The target is a bacterial cytoplasmic protein: MDKNDWRLTNQEKYLFGKTLTLKKFIPTKTDHEHCEFCWQKIVDENHPDIIREAYTTNDEYYWVCPDCYNDFKEMFKWK

The starting nanobody, numbered sequentially along its chain: QVQLVESGGSLVQPGGSLRLSCAASGRSISNYTVGWFRQAPGKEREFVAAISSDGEPTNYADSAKGRFTLSRDNTKNTVYLQMNSLKPDDTAVYYCAAFLFTTRGGGSGTEEYWGQGTQVTVSS

Folding the sequences together gives this model.
């Protein structure tokens, strides 16, 4: 893990210790989301450059793509 | 495959401005996160700024905040870095990179493409 990973720049640790649950994105309030770290686009579509599921907080306000979840879960102590 | 070509680097006086371009070819990068990085002689490559597929959010390293502005034009498959108030410490080769992070999310795979770089020199 590179501690100078660009995805971690300006990360304010507001997700430290949070419970994140893998959910399918449902476009009720917004038509897409972005990963909080890498900004990978999360949309309810079938397209090779996007994803349809990601980890999110209980209120579904913050989203983390599965790649960043895997890379950073130990650092941020996600459950 | 995506090919990225940076342009716009030149010699400029302190306090001057430059606009760098990162033009993509091969396929659209409209869904990619695009970042700018730089490497000065004898230093490690460092992050400068990144822009989401939608043009917001953006993220800037402390060294760039307030002076550099990212934008993108997906119809031209191009990302721009406007650099103002340039300082000698900004002297470096500037690289753009395009990213997807879809491997664990069921997409086509995680992708990382880099350009060849463009030289920016800030000197009297």
């Amino acid at each position: 893990m590179d501690k100078n990973d660009w995805r971690l720049t300006n990360q304010e640790k507001y997700l430290f210790g949070k419970t994140l649950t893998l959910k399918k994105f449902i476009p009720t309030k917004t038509d897409h989301e972005h990963c909080e770290f890498c900004w990978q686009k999360i949309v309810d579509e079938n397209h090779p450059d996007i994803i349809r599921e990601a980890y999110t907080t209980n209120d579904e306000y913050y989203w983390v793509c599965p790649d960043c979840y895997n890379d950073f879960k130990e650092m941020f102590k996600w459950k | 495959q995506v090919q990225l070509v940076e342009s716009g680097g030149s010699l400029v006086q302190p306090g001057g401005s430059l606009r760098l371009s990162c033009a993509a070819s091969g396929r659209s990068i409209s869904n990619y996160t695009v970042g700018w990085f730089r490497q000065a002689p004898g230093k490690e490559r460092e992050f400068v700024a990144a822009i989401s597929s939608d043009g917001e959010p953006t993220n800037y390293a402390d060294s760039a905040k307030g002076r550099f502005t990212l934008s993108r034009d997906n119809t031209k498959n191009t990302v721009y870095l406007q650099m103002n108030s340039l300082k000698p410490d900004d002297t470096a080769v500037y690289y753009c990179a395009a990213f997807l992070f879809t491997t664990r999310g069921g997409g086509s795979g995680t992708e990382e493409y880099w350009g060849q770089g463009t030289q920016v020199t800030v000197s009297s």

All structures and binding effects here are computed rather than measured, so they may be mistaken.

Q: The binder's Pro57, in CDR2, rests against the target's Trp39. How is predicted binding affected by P57I?

A: Positively, and the edit is kept. Ile57 reaches the target's His34 as well as Trp39, while the binder's neighboring Glu56 gains a hydrogen bond to His32 and contact with His34. A larger hydrophobic side chain and a freer backbone may both help.

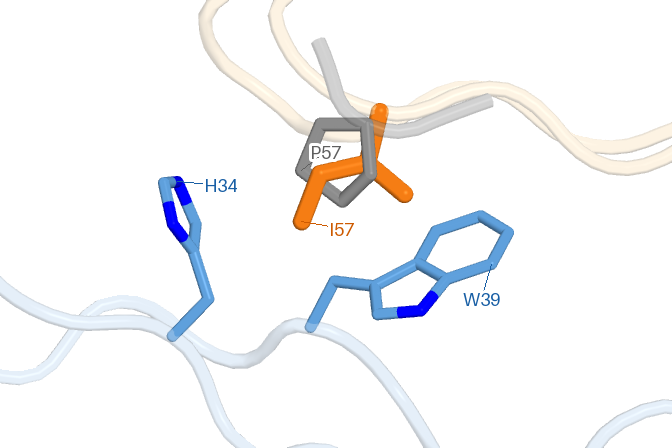
P57I, with the old side chain in gray, the new one in orange, and the target's His34 and Trp39 in blue. Each close-up shows one of several predicted models, with close polar atoms joined by dashes; the text follows the consensus of the predictions, so the two can differ.

Q: The binder's Asn31 in CDR1 touches the target's Asp49, and Phe99 in CDR3 lies against Trp6. In which direction do N31A and F99I together shift affinity?

A: Downward; predicted affinity drops sharply, and both edits are discarded. No reliable bound structure emerges. Losing an aromatic partner for Trp6 is a plausible cause, though the two edits cannot be separated here.

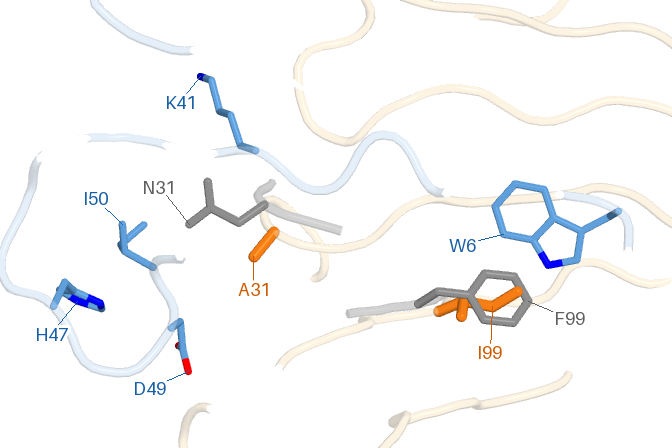
N31A and F99I beside the target's Trp6, Lys41, His47, Asp49 and Ile50.

Q: The binder's Asp54 in CDR2 hydrogen-bonds to the target's His32 and His34, while Thr110 in CDR3 grazes Asp67. Does binding rise after D54E and T110D?

A: No, it is predicted to fall steeply, and the binder's placement becomes uncertain. The longer glutamate may overshoot the histidines, or the new aspartate may repel Asp67. Neither edit stays.

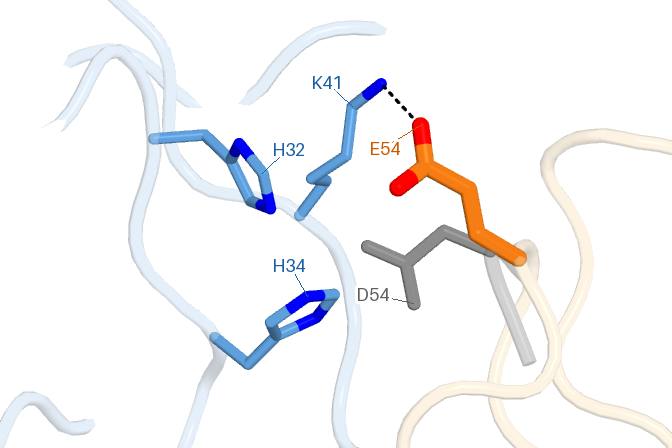
D54E with the target's His32, His34 and Lys41.

Q: Leu100, in the binder's CDR3, sits against the target's Asp49. How is binding affected by L100H?

A: Negatively, by a large predicted margin, so leucine stays. His100 still touches Asp49 and adds a hydrogen bond to the target's Gln40. However, the binder's Asn31 loses contact with Asp49, Asp54 its bond to His32, and Thr103 its backbone bond to Asp67. Fitting the ring in may cost more than the new bond returns.

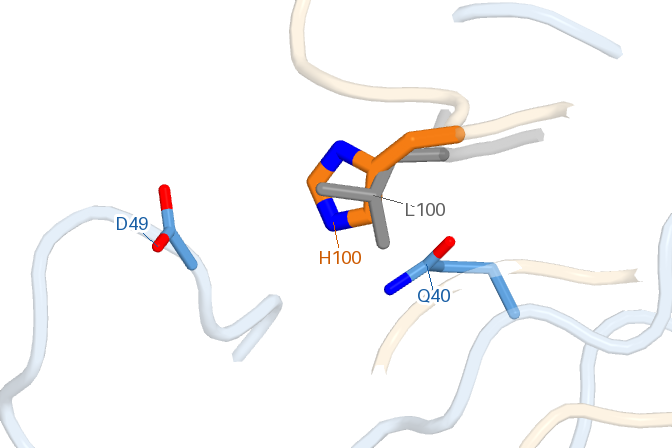
L100H next to the target's Gln40 and Asp49.

Q: L100S puts a small polar residue in place of that same leucine beside the target's Asp49. Which way does affinity move?

A: Downward; modelled affinity drops, and leucine stays again. Ser100 gives up Asp49 and only brushes the target's Gln40. Taken with the histidine result, this suggests that the position prefers nonpolar bulk.

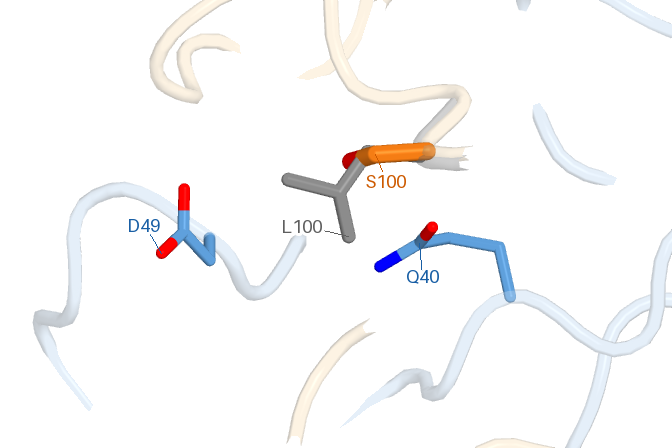
L100S next to the target's Gln40 and Asp49.

Q: In the binder's CDR3, Thr102 touches the target's Asp49 and Ile51, and both it and Thr103 hydrogen-bond to Asp67. Does binding rise after T102F and T103Y?

A: No, predicted binding stays about flat, and the best design so far is unchanged. Phe102 only skims the target's Pro48 and Ile51, while Tyr103 lies against Ile51, Glu53 and Pro66. Contacts also shift at the binder's Asp54 and Arg104. The new packing may roughly offset the lost bonds to Asp67.

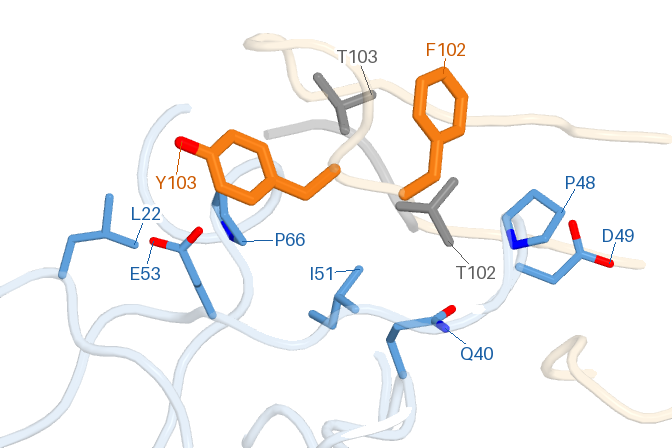
T102F and T103Y among target residues including Pro48, Asp49, Ile51, Glu53 and Pro66.

Q: The binder's Asn31 touches the target's Asp49, and Phe101 in CDR3 nestles among Trp6, Arg7, Cys38, Gln40 and Asp67. How is binding affected by N31A with F101W?

A: Negatively; computed binding is far weaker, and the pair is dropped. The contacts offer little explanation, since Ala31 still meets Asp49 and Trp101 keeps nearly all the old partners. Tryptophan could be too bulky, but N31A could also be responsible.

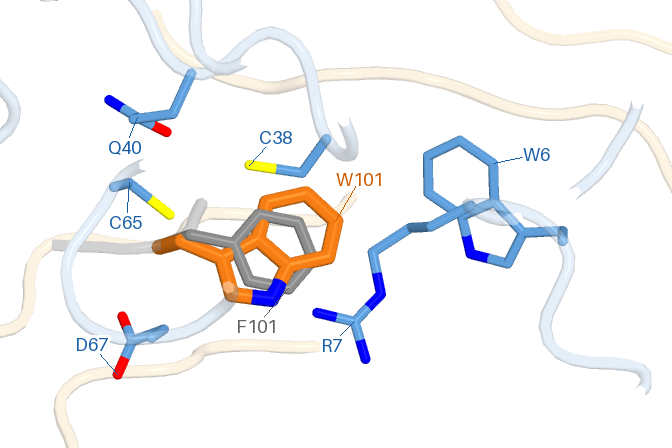
F101W amid the target's Trp6, Arg7, Cys38, Gln40, Cys65 and Asp67.

Q: The binder's Phe99 leans on the target's Trp6. In which direction does F99D alone shift affinity?

A: Downward; affinity is expected to drop a long way, so phenylalanine stays. The binder no longer settles into a convincing position. A short, charged side chain is probably a poor substitute for a ring against tryptophan, which fits the earlier suspicion about F99I.

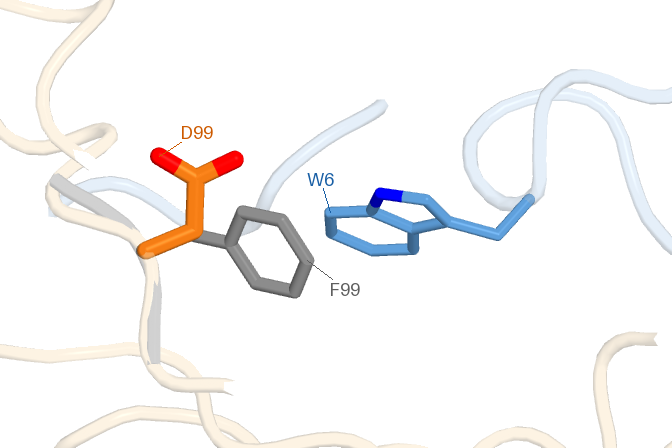
F99D laid onto the earlier design's pose, beside the target's Trp6.

Q: Back in the binder's CDR1, Asn31 contacts the target's Asp49. Does binding rise after N31Y?

A: No, it stays roughly level in the prediction, and the edit is not kept. Tyr31 retains Asp49 and extends to the target's Lys41, His47 and Ile50. Covering more surface need not help, perhaps because stripping water from these largely polar groups has a price.

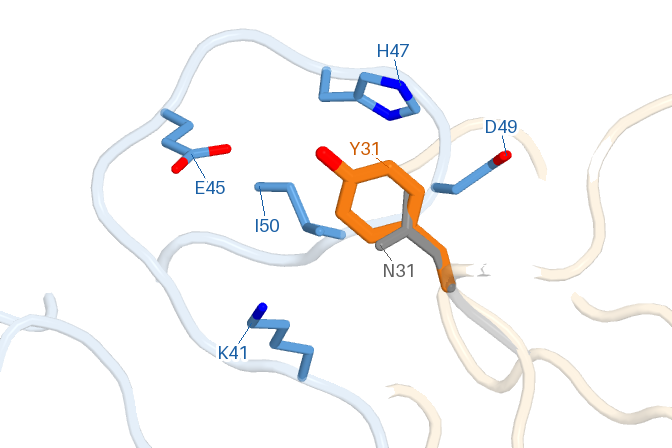
N31Y with the target's Lys41, Glu45, His47, Asp49 and Ile50.

Q: In the binder's CDR3, Thr103 hydrogen-bonds to the target's Asp67 through both backbone and side chain, while Glu111 has no lasting target contact. How is binding affected by T103Y with E111Y?

A: Positively, says the prediction, and both edits join P57I in the best design so far. Tyr103 only grazes Asp67 and Tyr111 finds no steady partner, but the binder's Ser108 gains a hydrogen bond to the target's Asp49. The benefit may be indirect, through loop shape or less negative charge near an acidic surface. Neither edit can be credited alone.

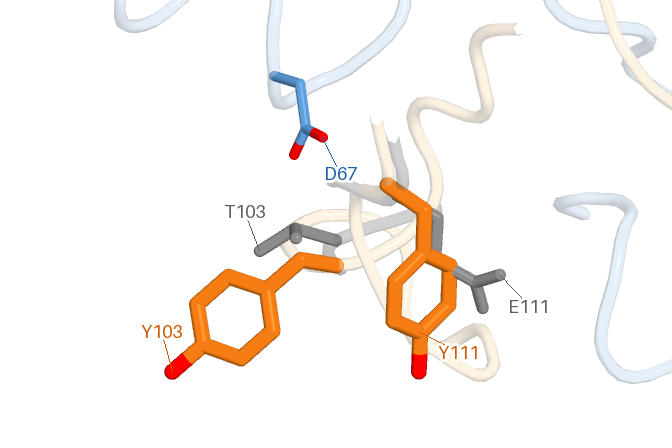
T103Y and E111Y, shown with the target's Asp67.

Q: Arg27, in the binder's CDR1, forms a salt bridge with the target's Asp49. Which way does R27S shift affinity?

A: Upward; predicted affinity rises, and the edit is carried forward. Ser27 makes no consistent target contact. The binder's Phe47 and Asn59 also let go of the target's Thr9, and Ala50 of Trp6, so the contacts do not explain the gain. The salt bridge may have been worth little, as is common for those exposed to water.

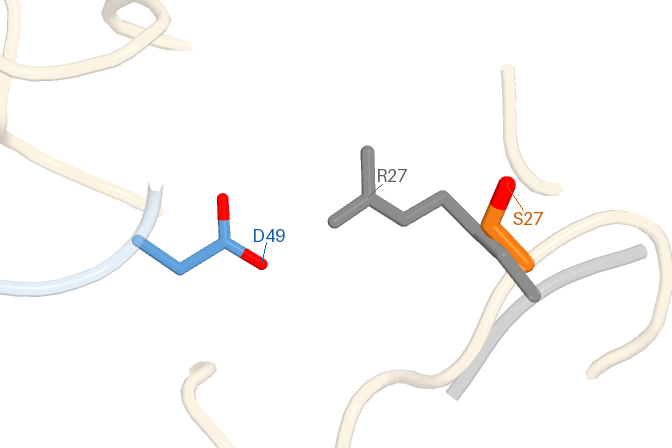
R27S, shown with the target's Asp49.

Q: The binder's Ile51 in CDR2 brushes the target's Trp39, while Phe101 sits among Trp6, Arg7, Cys38 and Asp67, its backbone bonded to Gln40. Does binding rise after I51Y and F101G?

A: No, computed binding falls heavily, and both are rejected. There is no dependable bound arrangement. Glycine removes a well-surrounded ring and probably loosens CDR3, although the larger Tyr51 may do harm too.

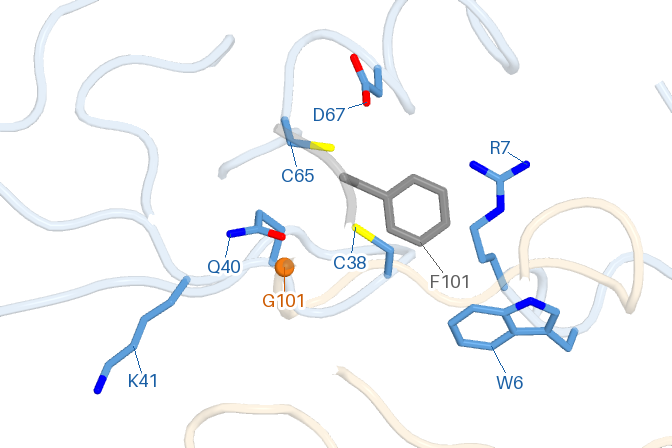
F101G laid onto the earlier design's pose, among target residues including Trp6, Arg7, Cys38, Gln40 and Asp67.

Q: Ser108, in the binder's CDR3, tucks against the target's Pro48, hydrogen-bonding to its backbone and to Asp49. How is binding affected by S108H?

A: Negatively in the prediction, so serine stays. His108 holds none of those contacts, though the binder's Ala50 regains the target's Trp6. Serine's small size likely allows a close approach that a ring cannot match.

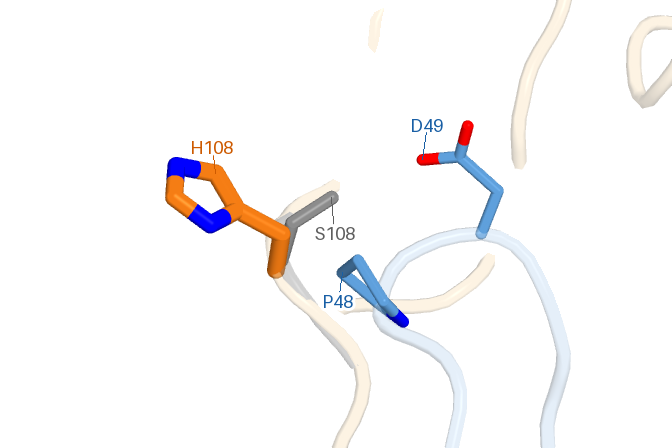
S108H with the target's Pro48 and Asp49.

Q: Ser53, in the binder's CDR2, makes only glancing contact with the target's Lys41. In which direction does S53F shift affinity?

A: Downward; modelled affinity drops greatly, and the edit is set aside. No trustworthy complex emerges. A light contact need not mean spare room, and the ring may crowd this loop where it meets the target.

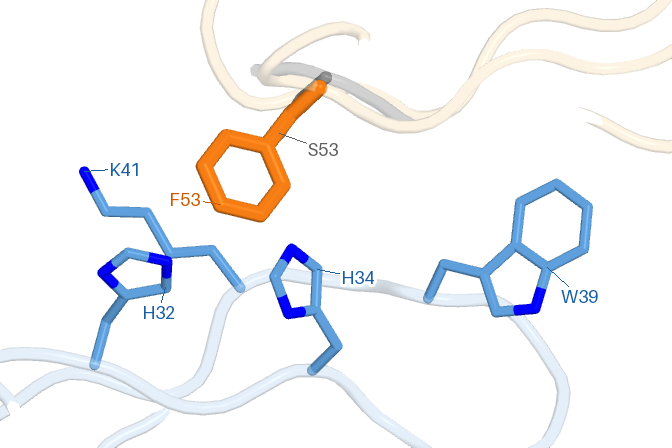
S53F near the target's His32, His34, Trp39 and Lys41.

Q: The binder's Thr33, in CDR1, touches the target's Trp6 and Trp39 and hydrogen-bonds to the backbone of Cys38. Does binding rise after T33W?

A: No, it is expected to fall sharply, so threonine stays. The binding geometry becomes uncertain. Tryptophan lacks the hydroxyl and is probably too large for the space beside the target's own tryptophans.

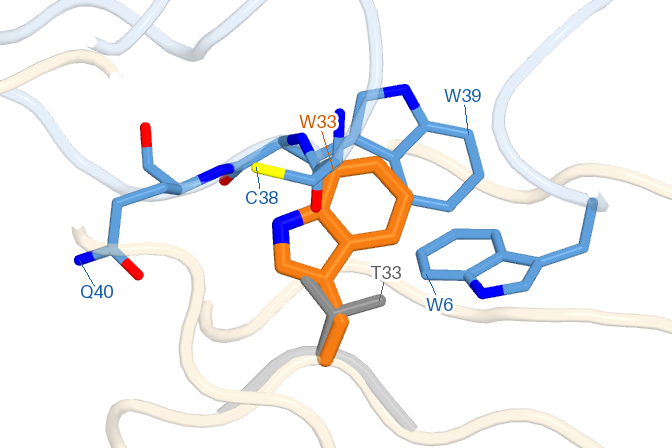
T33W laid onto the earlier design's pose, with the target's Trp6, Cys38, Trp39 and Gln40.

Q: In the binder's CDR2, Ile51 lightly touches the target's Trp39, and Asn59 rests against it. How is binding affected by I51V with N59S?

A: Negatively, with a large predicted loss, and neither is kept. Both new residues meet Trp39 much as before, but CDR3 contacts shift. The binder's Arg104 loses Pro66 and its backbone bond to Asp67, and Thr102 loses Gln40, while Phe101 and Tyr103 pick up contacts with those target residues. The smaller side chains may change how the whole binder sits.

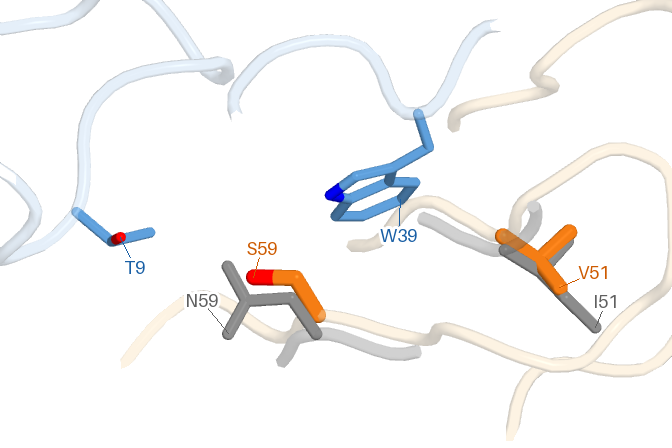
N59S and I51V with the target's Thr9 and Trp39.

Q: The binder's Thr33 touches the target's Trp6 and Trp39 and bonds to Cys38, while Arg104 in CDR3 lies along Pro66, Asp67 and Asn70. Which way do T33V and R104I move affinity?

A: Downward; predicted affinity plunges, and the pair is discarded. The binder cannot be placed with confidence. Valine resembles threonine in shape but cannot make its side-chain hydrogen bond, and isoleucine lacks arginine's reach and charge. Either loss could matter.

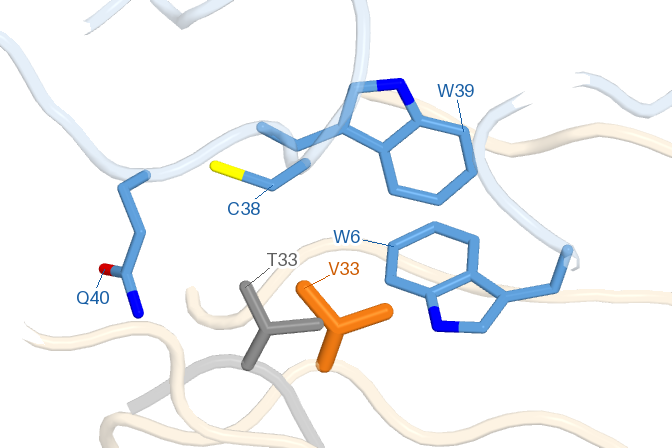
T33V beside the target's Trp6, Cys38, Trp39 and Gln40.

Q: The binder's Arg104 follows the target helix at Pro66, Asp67 and Asn70, with a backbone hydrogen bond to Asp67. Does binding rise after R104K alone?

A: No, it is predicted to fall, so arginine stays. Lys104 keeps the same contacts and charge, leaving no obvious cause. Arginine's broad, flat tip may simply fit this helix better.

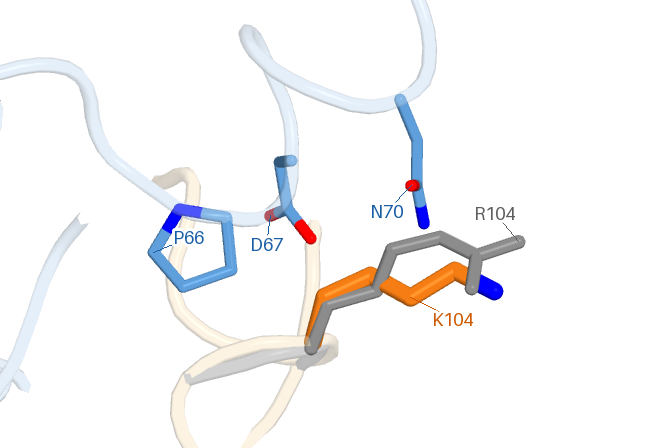
R104K along the target's Pro66, Asp67 and Asn70.

Q: The binder's Ile57, in CDR2, sits against the target's His34 and Trp39. How is binding affected by I57L?

A: Negatively; the computed loss is large, and isoleucine stays. Leu57 touches the same residues, but the binder's Thr33 loses Trp39, Thr102 loses Gln40 and Arg104 loses Pro66, while Phe101 gains Gln40 and Tyr103 gains Pro66. Since isoleucine beats both proline and leucine, its branching near the backbone may matter more than hydrophobicity alone.

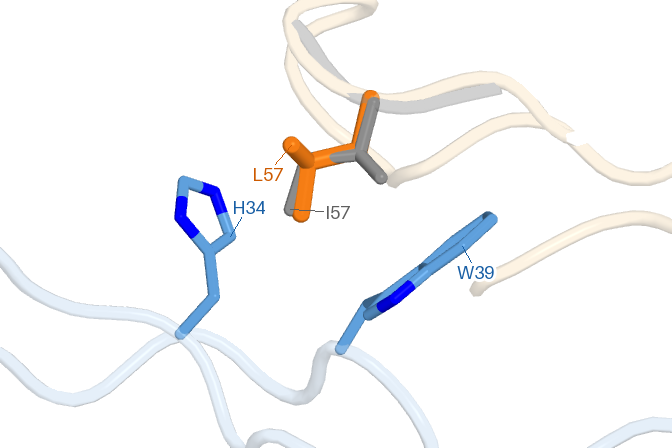
I57L against the target's His34 and Trp39.

The best design overall carries R27S, P57I, T103Y and E111Y, has a confidently modelled interface, and is predicted to bind far better than the start: QVQLVESGGSLVQPGGSLRLSCAASGSSISNYTVGWFRQAPGKEREFVAAISSDGEITNYADSAKGRFTLSRDNTKNTVYLQMNSLKPDDTAVYYCAAFLFTYRGGGSGTYEYWGQGTQVTVSS

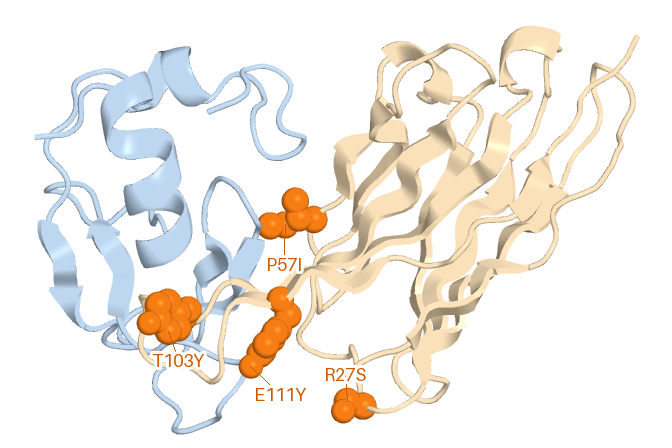
The whole final complex, with the target in pale blue, the binder in pale orange, and side chains that differ from the start as orange spheres.

The predictions favor a binder that fits closely around the target's Trp6 and Trp39. On the binder, that means phenylalanine at 99 and probably 101, a small hydrogen-bonding threonine at 33, and isoleucine at 57 to span Trp39 and His34. The framework's Phe37 and Phe47 also cover Trp6, while Asp54 and Glu56 supply polar partners for the target's histidines.

Along the rest of CDR3, the predictions prefer leucine at 100 against the target's Asp49, a compact serine at 108 against Pro48, and arginine at 104 along the helix bearing Asp67. At the margins, they favor serine over arginine at binder position 27, and tyrosines at 103 and 111 taken together.

They disfavor bulky rings at binder positions 33, 53 and 108, a negative charge at 99, and polar replacements at 100. Even lookalike swaps, such as leucine at 57 or lysine at 104, are expected to weaken binding, so exact side-chain shape appears to matter more to this target than extra contacts.